User: Greasy patches set among histidines, charged groups and polar loops pose a problem: how can a binder bury the grease without stranding the polar atoms? The site is on a cyclophilin TM1367-like domain-containing protein from the Terrabacteria group, and the binder is a 77-residue minibinder.

Target: MKRICLEFPNKMQIHATLLEKEEPELCESLWDFIEEEQHFICHNTLSTGYSFAAFPRPTRSPNTDSHLANPIGRNKIGYTKLKCGDLIWSGSKLYVVYGTCTEPSIAGAVTAIVDSEELDALVAAGLNVWDHTYYYHKLAVLKVRREV

Starting binder: GAFELAKSLGKGFVEVRPENLEENKEEFSSPDDYLEVVADMFVQDIFEITSPEEKAKYAKKLFDFLKEELIKKEENQ

In silico complex, binder last:
Amino acid sequence: MKRICLEFPNKMQIHATLLEKEEPELCESLWDFIEEEQHFICHNTLSTGYSFAAFPRPTRSPNTDSHLANPIGRNKIGYTKLKCGDLIWSGSKLYVVYGTCTEPSIAGAVTAIVDSEELDALVAAGLNVWDHTYYYHKLAVLKVRREV
Amino acid sequence: GAFELAKSLGKGFVEVRPENLEENKEEFSSPDDYLEVVADMFVQDIFEITSPEEKAKYAKKLFDFLKEELIKKEENQ
């Protein structure tokens, strides 16, 4: 099973397993994209609830609608049905769910799931990402790499 | 201006400060690259502009504003 590590701005390292049976195309895309460690800029909005979108540095995707549901996803579910620990790879952006999502108009294909024992750490890390833009007014950088 | 609008809407934003650029220098190829990212975030997150044409237009205007702000802050340090 392919596994990934997310290193949050607060330095927590959080691990997830790719859903290779459910989303083979998205998992292959993500795995190839992170052959080397990739850095993402985190974007929070009030409209999505406890989730954020991570945009890669430097910009590598030509898809200008990458914040929308990925058309190659096989098992899309509405954002309000996502749960803490769900990771959605759109093909160019990573959506990280650390609690209840409130955006009803979009769907995503869950591509990876964070280890259940790390969910409390994920909540703390997600809130730290929120604090970067709402209190510190600093960039929040997420590092994503293959787990060896 | 733009920062006051973000605060009045209760939205998060990134400030343009020399120390923030230095702290994140490995993420950016230049100060202009940093300013472009901050401007894009502002256009995307605060103004919620998703049209590529309109996004580029407002990002350019905001980039120019943020560059002047960075220069002012550097002069005051």

Expert: Shape and chemistry have to match together. However believable, the structures and binding effects here are computed, not measured. Each mutant alters the best binder so far, called the parent, and is compared with it.

User: Met41, in the binder's second helix, lies against the target's Ile41 and His43. What does M41A do?

Expert: It comes out far behind in the prediction, with no reliable placement on the target. Alanine probably leaves empty the space that methionine's long nonpolar chain fills.

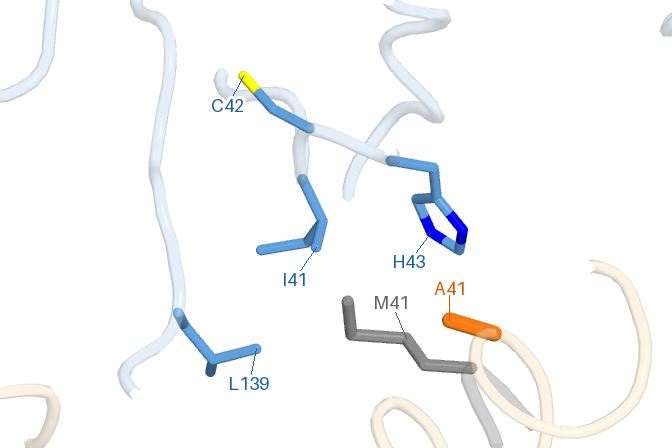
M41A laid onto the parent's pose near target Ile41, His43 and Leu139, with the old side chain gray, the new one orange and target residues blue. These views use one predicted model apiece and draw its polar contacts as dashes; the text follows the consensus of the predictions, so the two can differ.

User: Asp33, on the same helix, forms a salt bridge with the target's Arg57. What about D33I?

Expert: The predicted effect is negative. Ile33 finds no lasting partner, and binder Phe28 and Val37 lose touch with Arg57. Binder Glu27 takes over the salt bridge, apparently without making up the loss.

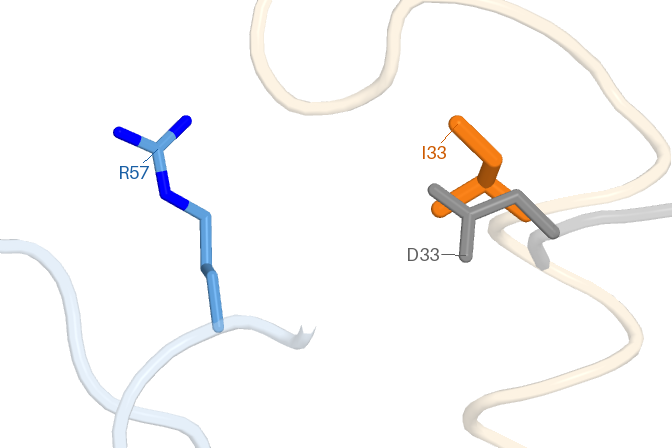
D33I beside target Arg57.

User: In the first helix, Phe13 rests on target His137, and its backbone hydrogen-bonds to that residue and Thr133. And F13H?

Expert: This mutant comes out behind in the prediction. The new histidine still meets His137, but the binder moves and those hydrogen bonds disappear. A smaller, more polar ring may seat the backbone less well.

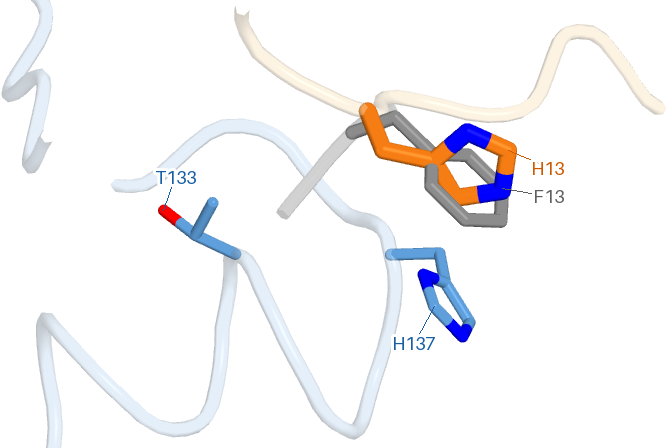
F13H with target Thr133 and His137.

User: Take F28L, Y34W and D45H together. Loop residue Phe28 touches target Arg57 and Leu139, Tyr34 touches Leu139, and Asp45 hydrogen-bonds to target His43.

Expert: The predicted effect is strongly negative, and no trustworthy complex emerges. Reshaping the cover over Leu139 or removing the carboxylate could be responsible, but the substitutions cannot be separated.

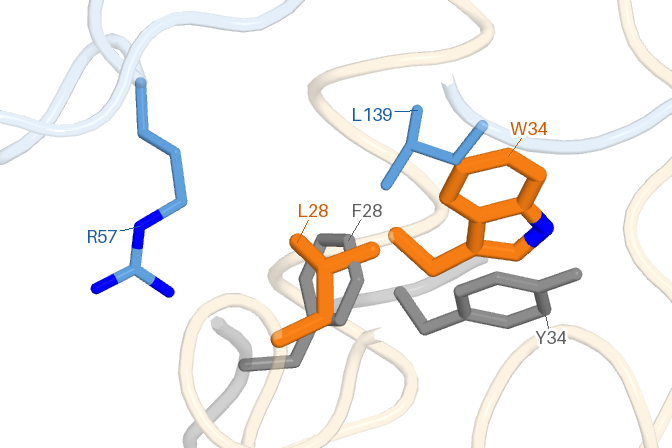
F28L and Y34W near target Arg57 and Leu139.

User: Val37, in the second helix, contacts target Arg57. How does V37L fare?

Expert: It comes out ahead in the prediction and becomes the parent. Leu37 keeps Arg57 and reaches the target's Ile41 and Phe55, probably filling a hydrophobic space too deep for valine. The binder also resettles, with its Val14 and Arg17 replacing Phe13 against target His137.

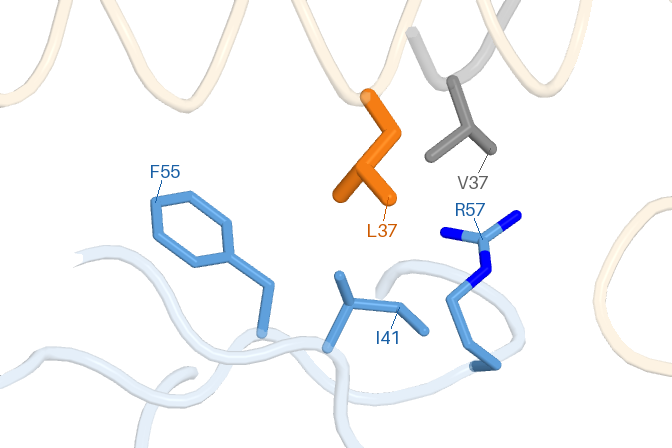
V37L among target Ile41, Phe55 and Arg57.

User: Lys55, in the third helix, only grazes target Ser66. What happens with K55R?

Expert: Here the predicted effect is negative. In a shifted complex, Arg55 sits near the target's Lys93, also positive, while binder Met41 and Phe42 lose interactions with target His43. Repulsion may contribute in this arrangement.

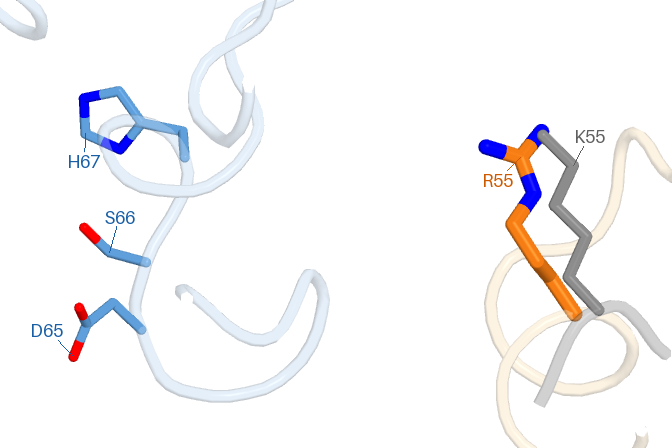
K55R near target Asp65, Ser66 and His67.

User: Arg17, in the first helix, leans on target His137 and hydrogen-bonds to its backbone. What of R17A?

Expert: The mutant comes out ahead in the prediction, so the parent now carries V37L and R17A. Ala17 makes no persistent contact, but the binder adjusts and its Phe13 settles against target Thr133, His137 and Leu139. Removing the long arginine seems to allow aromatic packing worth more than the hydrogen bond.

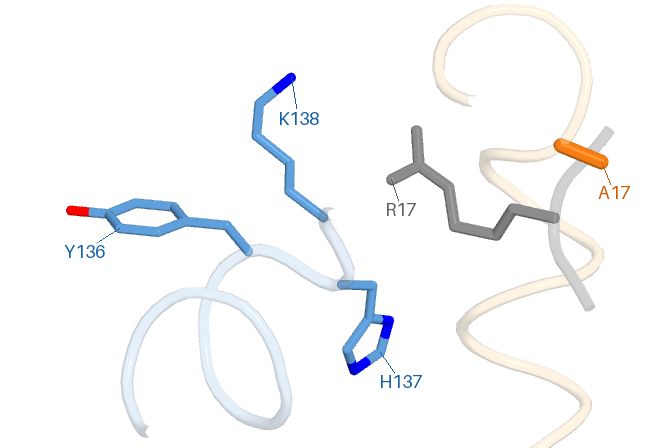
R17A beside target Tyr136, His137 and Lys138.

User: F28Y adds a hydroxyl to the ring that touches target Arg57 and Leu139. Does that matter?

Expert: Its predicted effect is large and negative. Tyr28 keeps Leu139 but loses Arg57, and as the binder shifts, its Leu37 leaves target Phe55. There may be no room for a polar tip here.

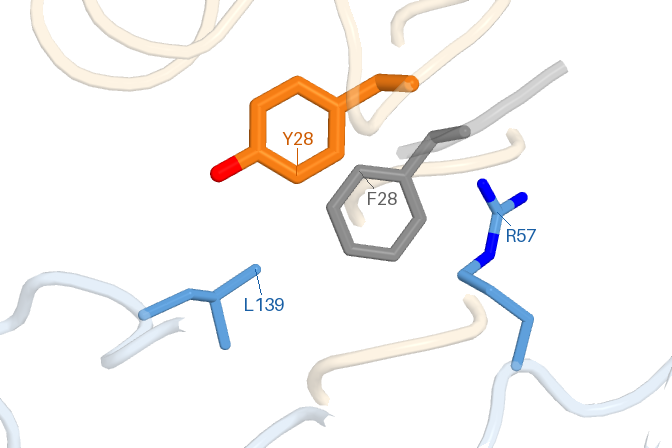
F28Y with target Arg57 and Leu139.

User: What about N24H, E26T and Y34R combined? Loop residue Asn24 and helical Tyr34 both meet target Leu139, while loop residue Glu26 brushes target His39.

Expert: That combination falls far behind in the prediction and has no dependable docking position. A charged arginine is plausibly a poor cover for leucine, though either loop substitution could also be responsible.

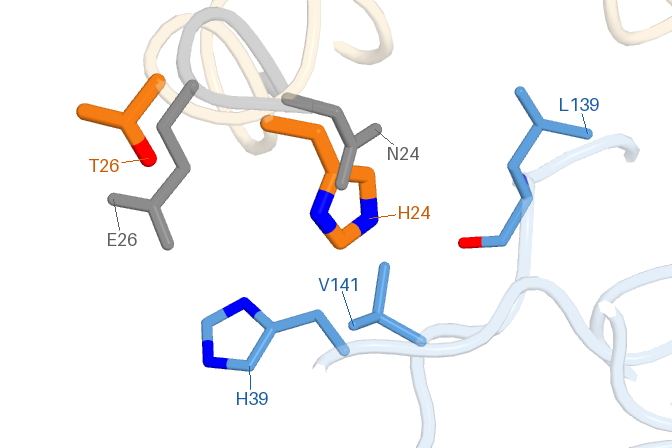
N24H and E26T near target His39, Leu139 and Val141.

User: Ala56, in the third helix, skims target Thr64. And A56Q?

Expert: It comes out about level in the prediction, and the parent stays. Gln56 reaches target Pro62 and binder Phe47 meets target Ser47, but binder Asp40 loses its hydrogen bond to target Asn63. The gains and losses may cancel.

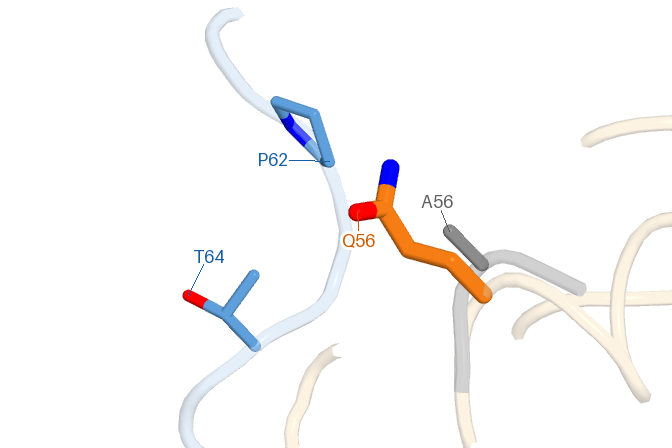
A56Q near target Pro62 and Thr64.

User: D40K reverses the charge of that aspartate, which hydrogen-bonds to target Asn63 from the second helix. What follows?

Expert: A large negative effect is predicted. Lys40 has no stable partner, the binder moves, and its Leu37 parts from target Phe55. Lysine cannot accept a hydrogen bond, and its charge may suit a surface bearing Arg57 and Lys93 poorly.

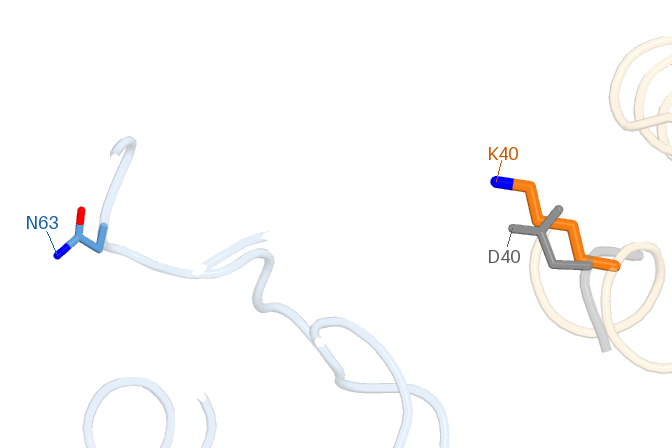
D40K beside target Asn63.

User: A turn farther along, Gln44 hydrogen-bonds to the target's Lys93 and Tyr95. How about Q44R?

Expert: In the prediction it comes out behind. Arg44 lies on target Phe55 without those bonds, and binder Leu37 loses Phe55. Arginine likely crowds the leucine and, unlike glutamine, cannot accept a hydrogen bond from lysine.

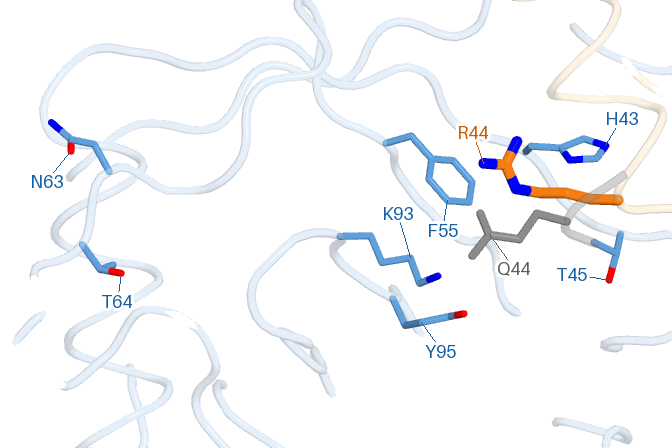
Q44R among target residues including Phe55, Lys93 and Tyr95.

User: Loop residue Glu27 touches target His39 and Val141, hydrogen-bonding to His39 and, through its backbone, to target Arg57. What does E27Y do?

Expert: The predicted effect is negative. Tyr27 keeps the His39 bond and contacts His39, Arg57 and Val141, but the backbone bond goes. Extra packing apparently cannot replace that bond and a negative charge near Arg57.

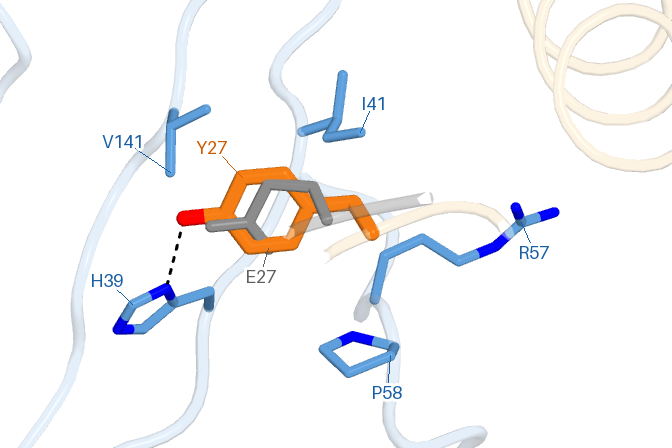
E27Y with target residues including His39, Arg57 and Val141.

User: D45E lengthens a second-helix acid that hydrogen-bonds to target His43 and touches target Thr45. Any difference?

Expert: The predicted effect is roughly neutral, so Asp45 stays. Glu45 gives up His43, keeps Thr45 and bonds to the backbone of target Leu46, seemingly an even trade.

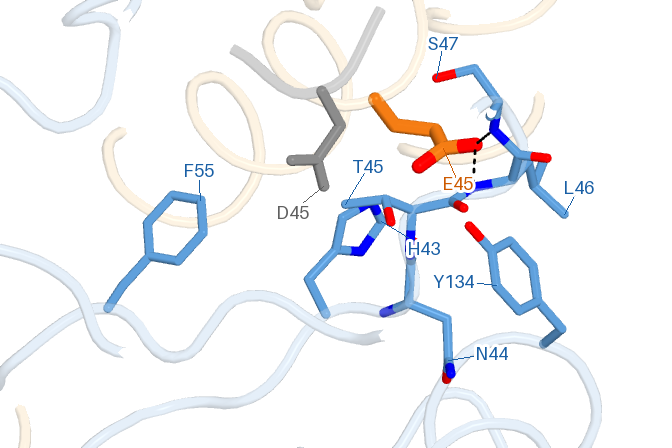
D45E near target residues including His43, Thr45 and Leu46.

User: Consider E26D, Y34H and K55M. Glu26 is in glancing contact with target His39, Tyr34 rests on target Leu139, and Lys55 now lies against target Thr64.

Expert: Together they come out far behind in the prediction. His34 retains Leu139, but Asp26 and Met55 hold nothing steadily. The binder shifts, its Phe28 leaving target Arg57 and its Leu37 leaving target Phe55. That disrupted packing may explain the result, though no single substitution can be blamed.

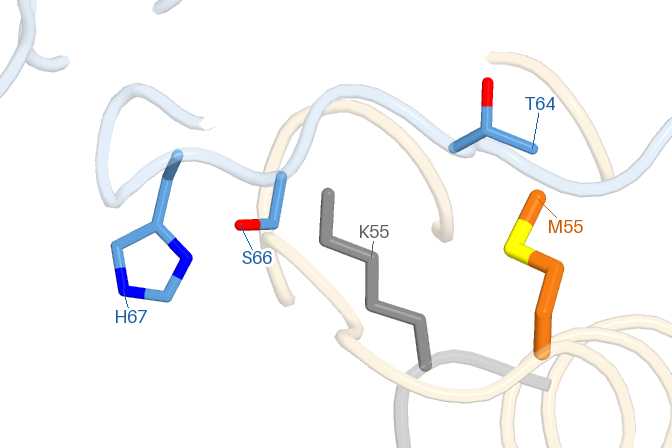
K55M near target Thr64, Ser66 and His67.

User: What about G10A, K55R and K73L? Gly10 in the first helix and Lys73 in the third have no regular target partner, and Lys55 touches target Thr64.

Expert: The predicted effect is positive, and all three are kept. Ala10 and Leu73 stay clear of the target, while Arg55 meets its Ser66. In the binder's loop, Phe47 gains target Thr48 and Ile106, and Thr50 gains target Ala69. Alanine may steady the helix, but the contacts do not reveal which substitution helps. K55R alone fell behind on an earlier parent, so its effect may depend on context.

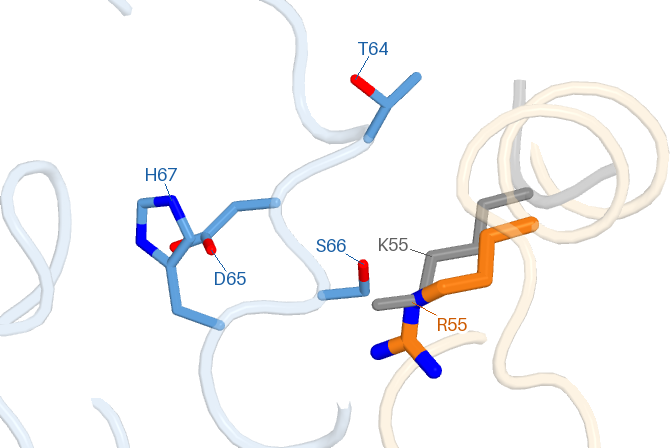
K55R near target Thr64, Asp65, Ser66 and His67.

User: Which design is best overall?

Expert: The one carrying G10A, R17A, V37L, K55R and K73L. It comes out far ahead of the start in the prediction, with a confidently modelled interface.

Final binder: GAFELAKSLAKGFVEVAPENLEENKEEFSSPDDYLELVADMFVQDIFEITSPEERAKYAKKLFDFLKEELIKLEENQ

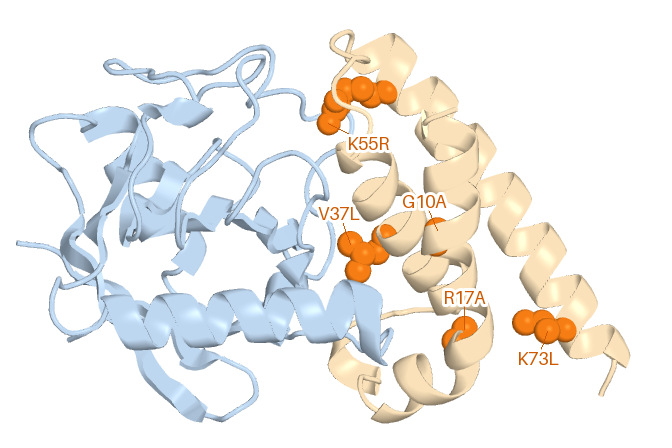
The whole final complex, with the target pale blue, the binder pale orange and side chains that differ from the start as orange spheres.

User: So what does this target want from a binder?

Expert: The predictions favor nonpolar packing through the middle: binder Leu37 on target Ile41 and Phe55, Met41 on His43 and Phe55, Phe28 on Arg57 and Leu139, and Phe13 on Thr133, His137 and Leu139. A small residue at binder position 17 appears to help that last ring settle. Binder Tyr34 also covers Leu139, though it is never changed alone.

Around this, they favor acids: binder Glu27 by target His39 and Arg57, Asp33 at Arg57, Asp40 at Asn63, and either aspartate or glutamate at binder position 45. Neutral glutamine suits binder position 44, although in the final model it rests on target Phe55 without its earlier hydrogen bonds.

On the binder, they argue against shrinking Met41 to alanine, making the rings at 13 or 28 more polar, trading the acids at 27 or 33 for uncharged bulk, and placing positive charge at 40 or 44.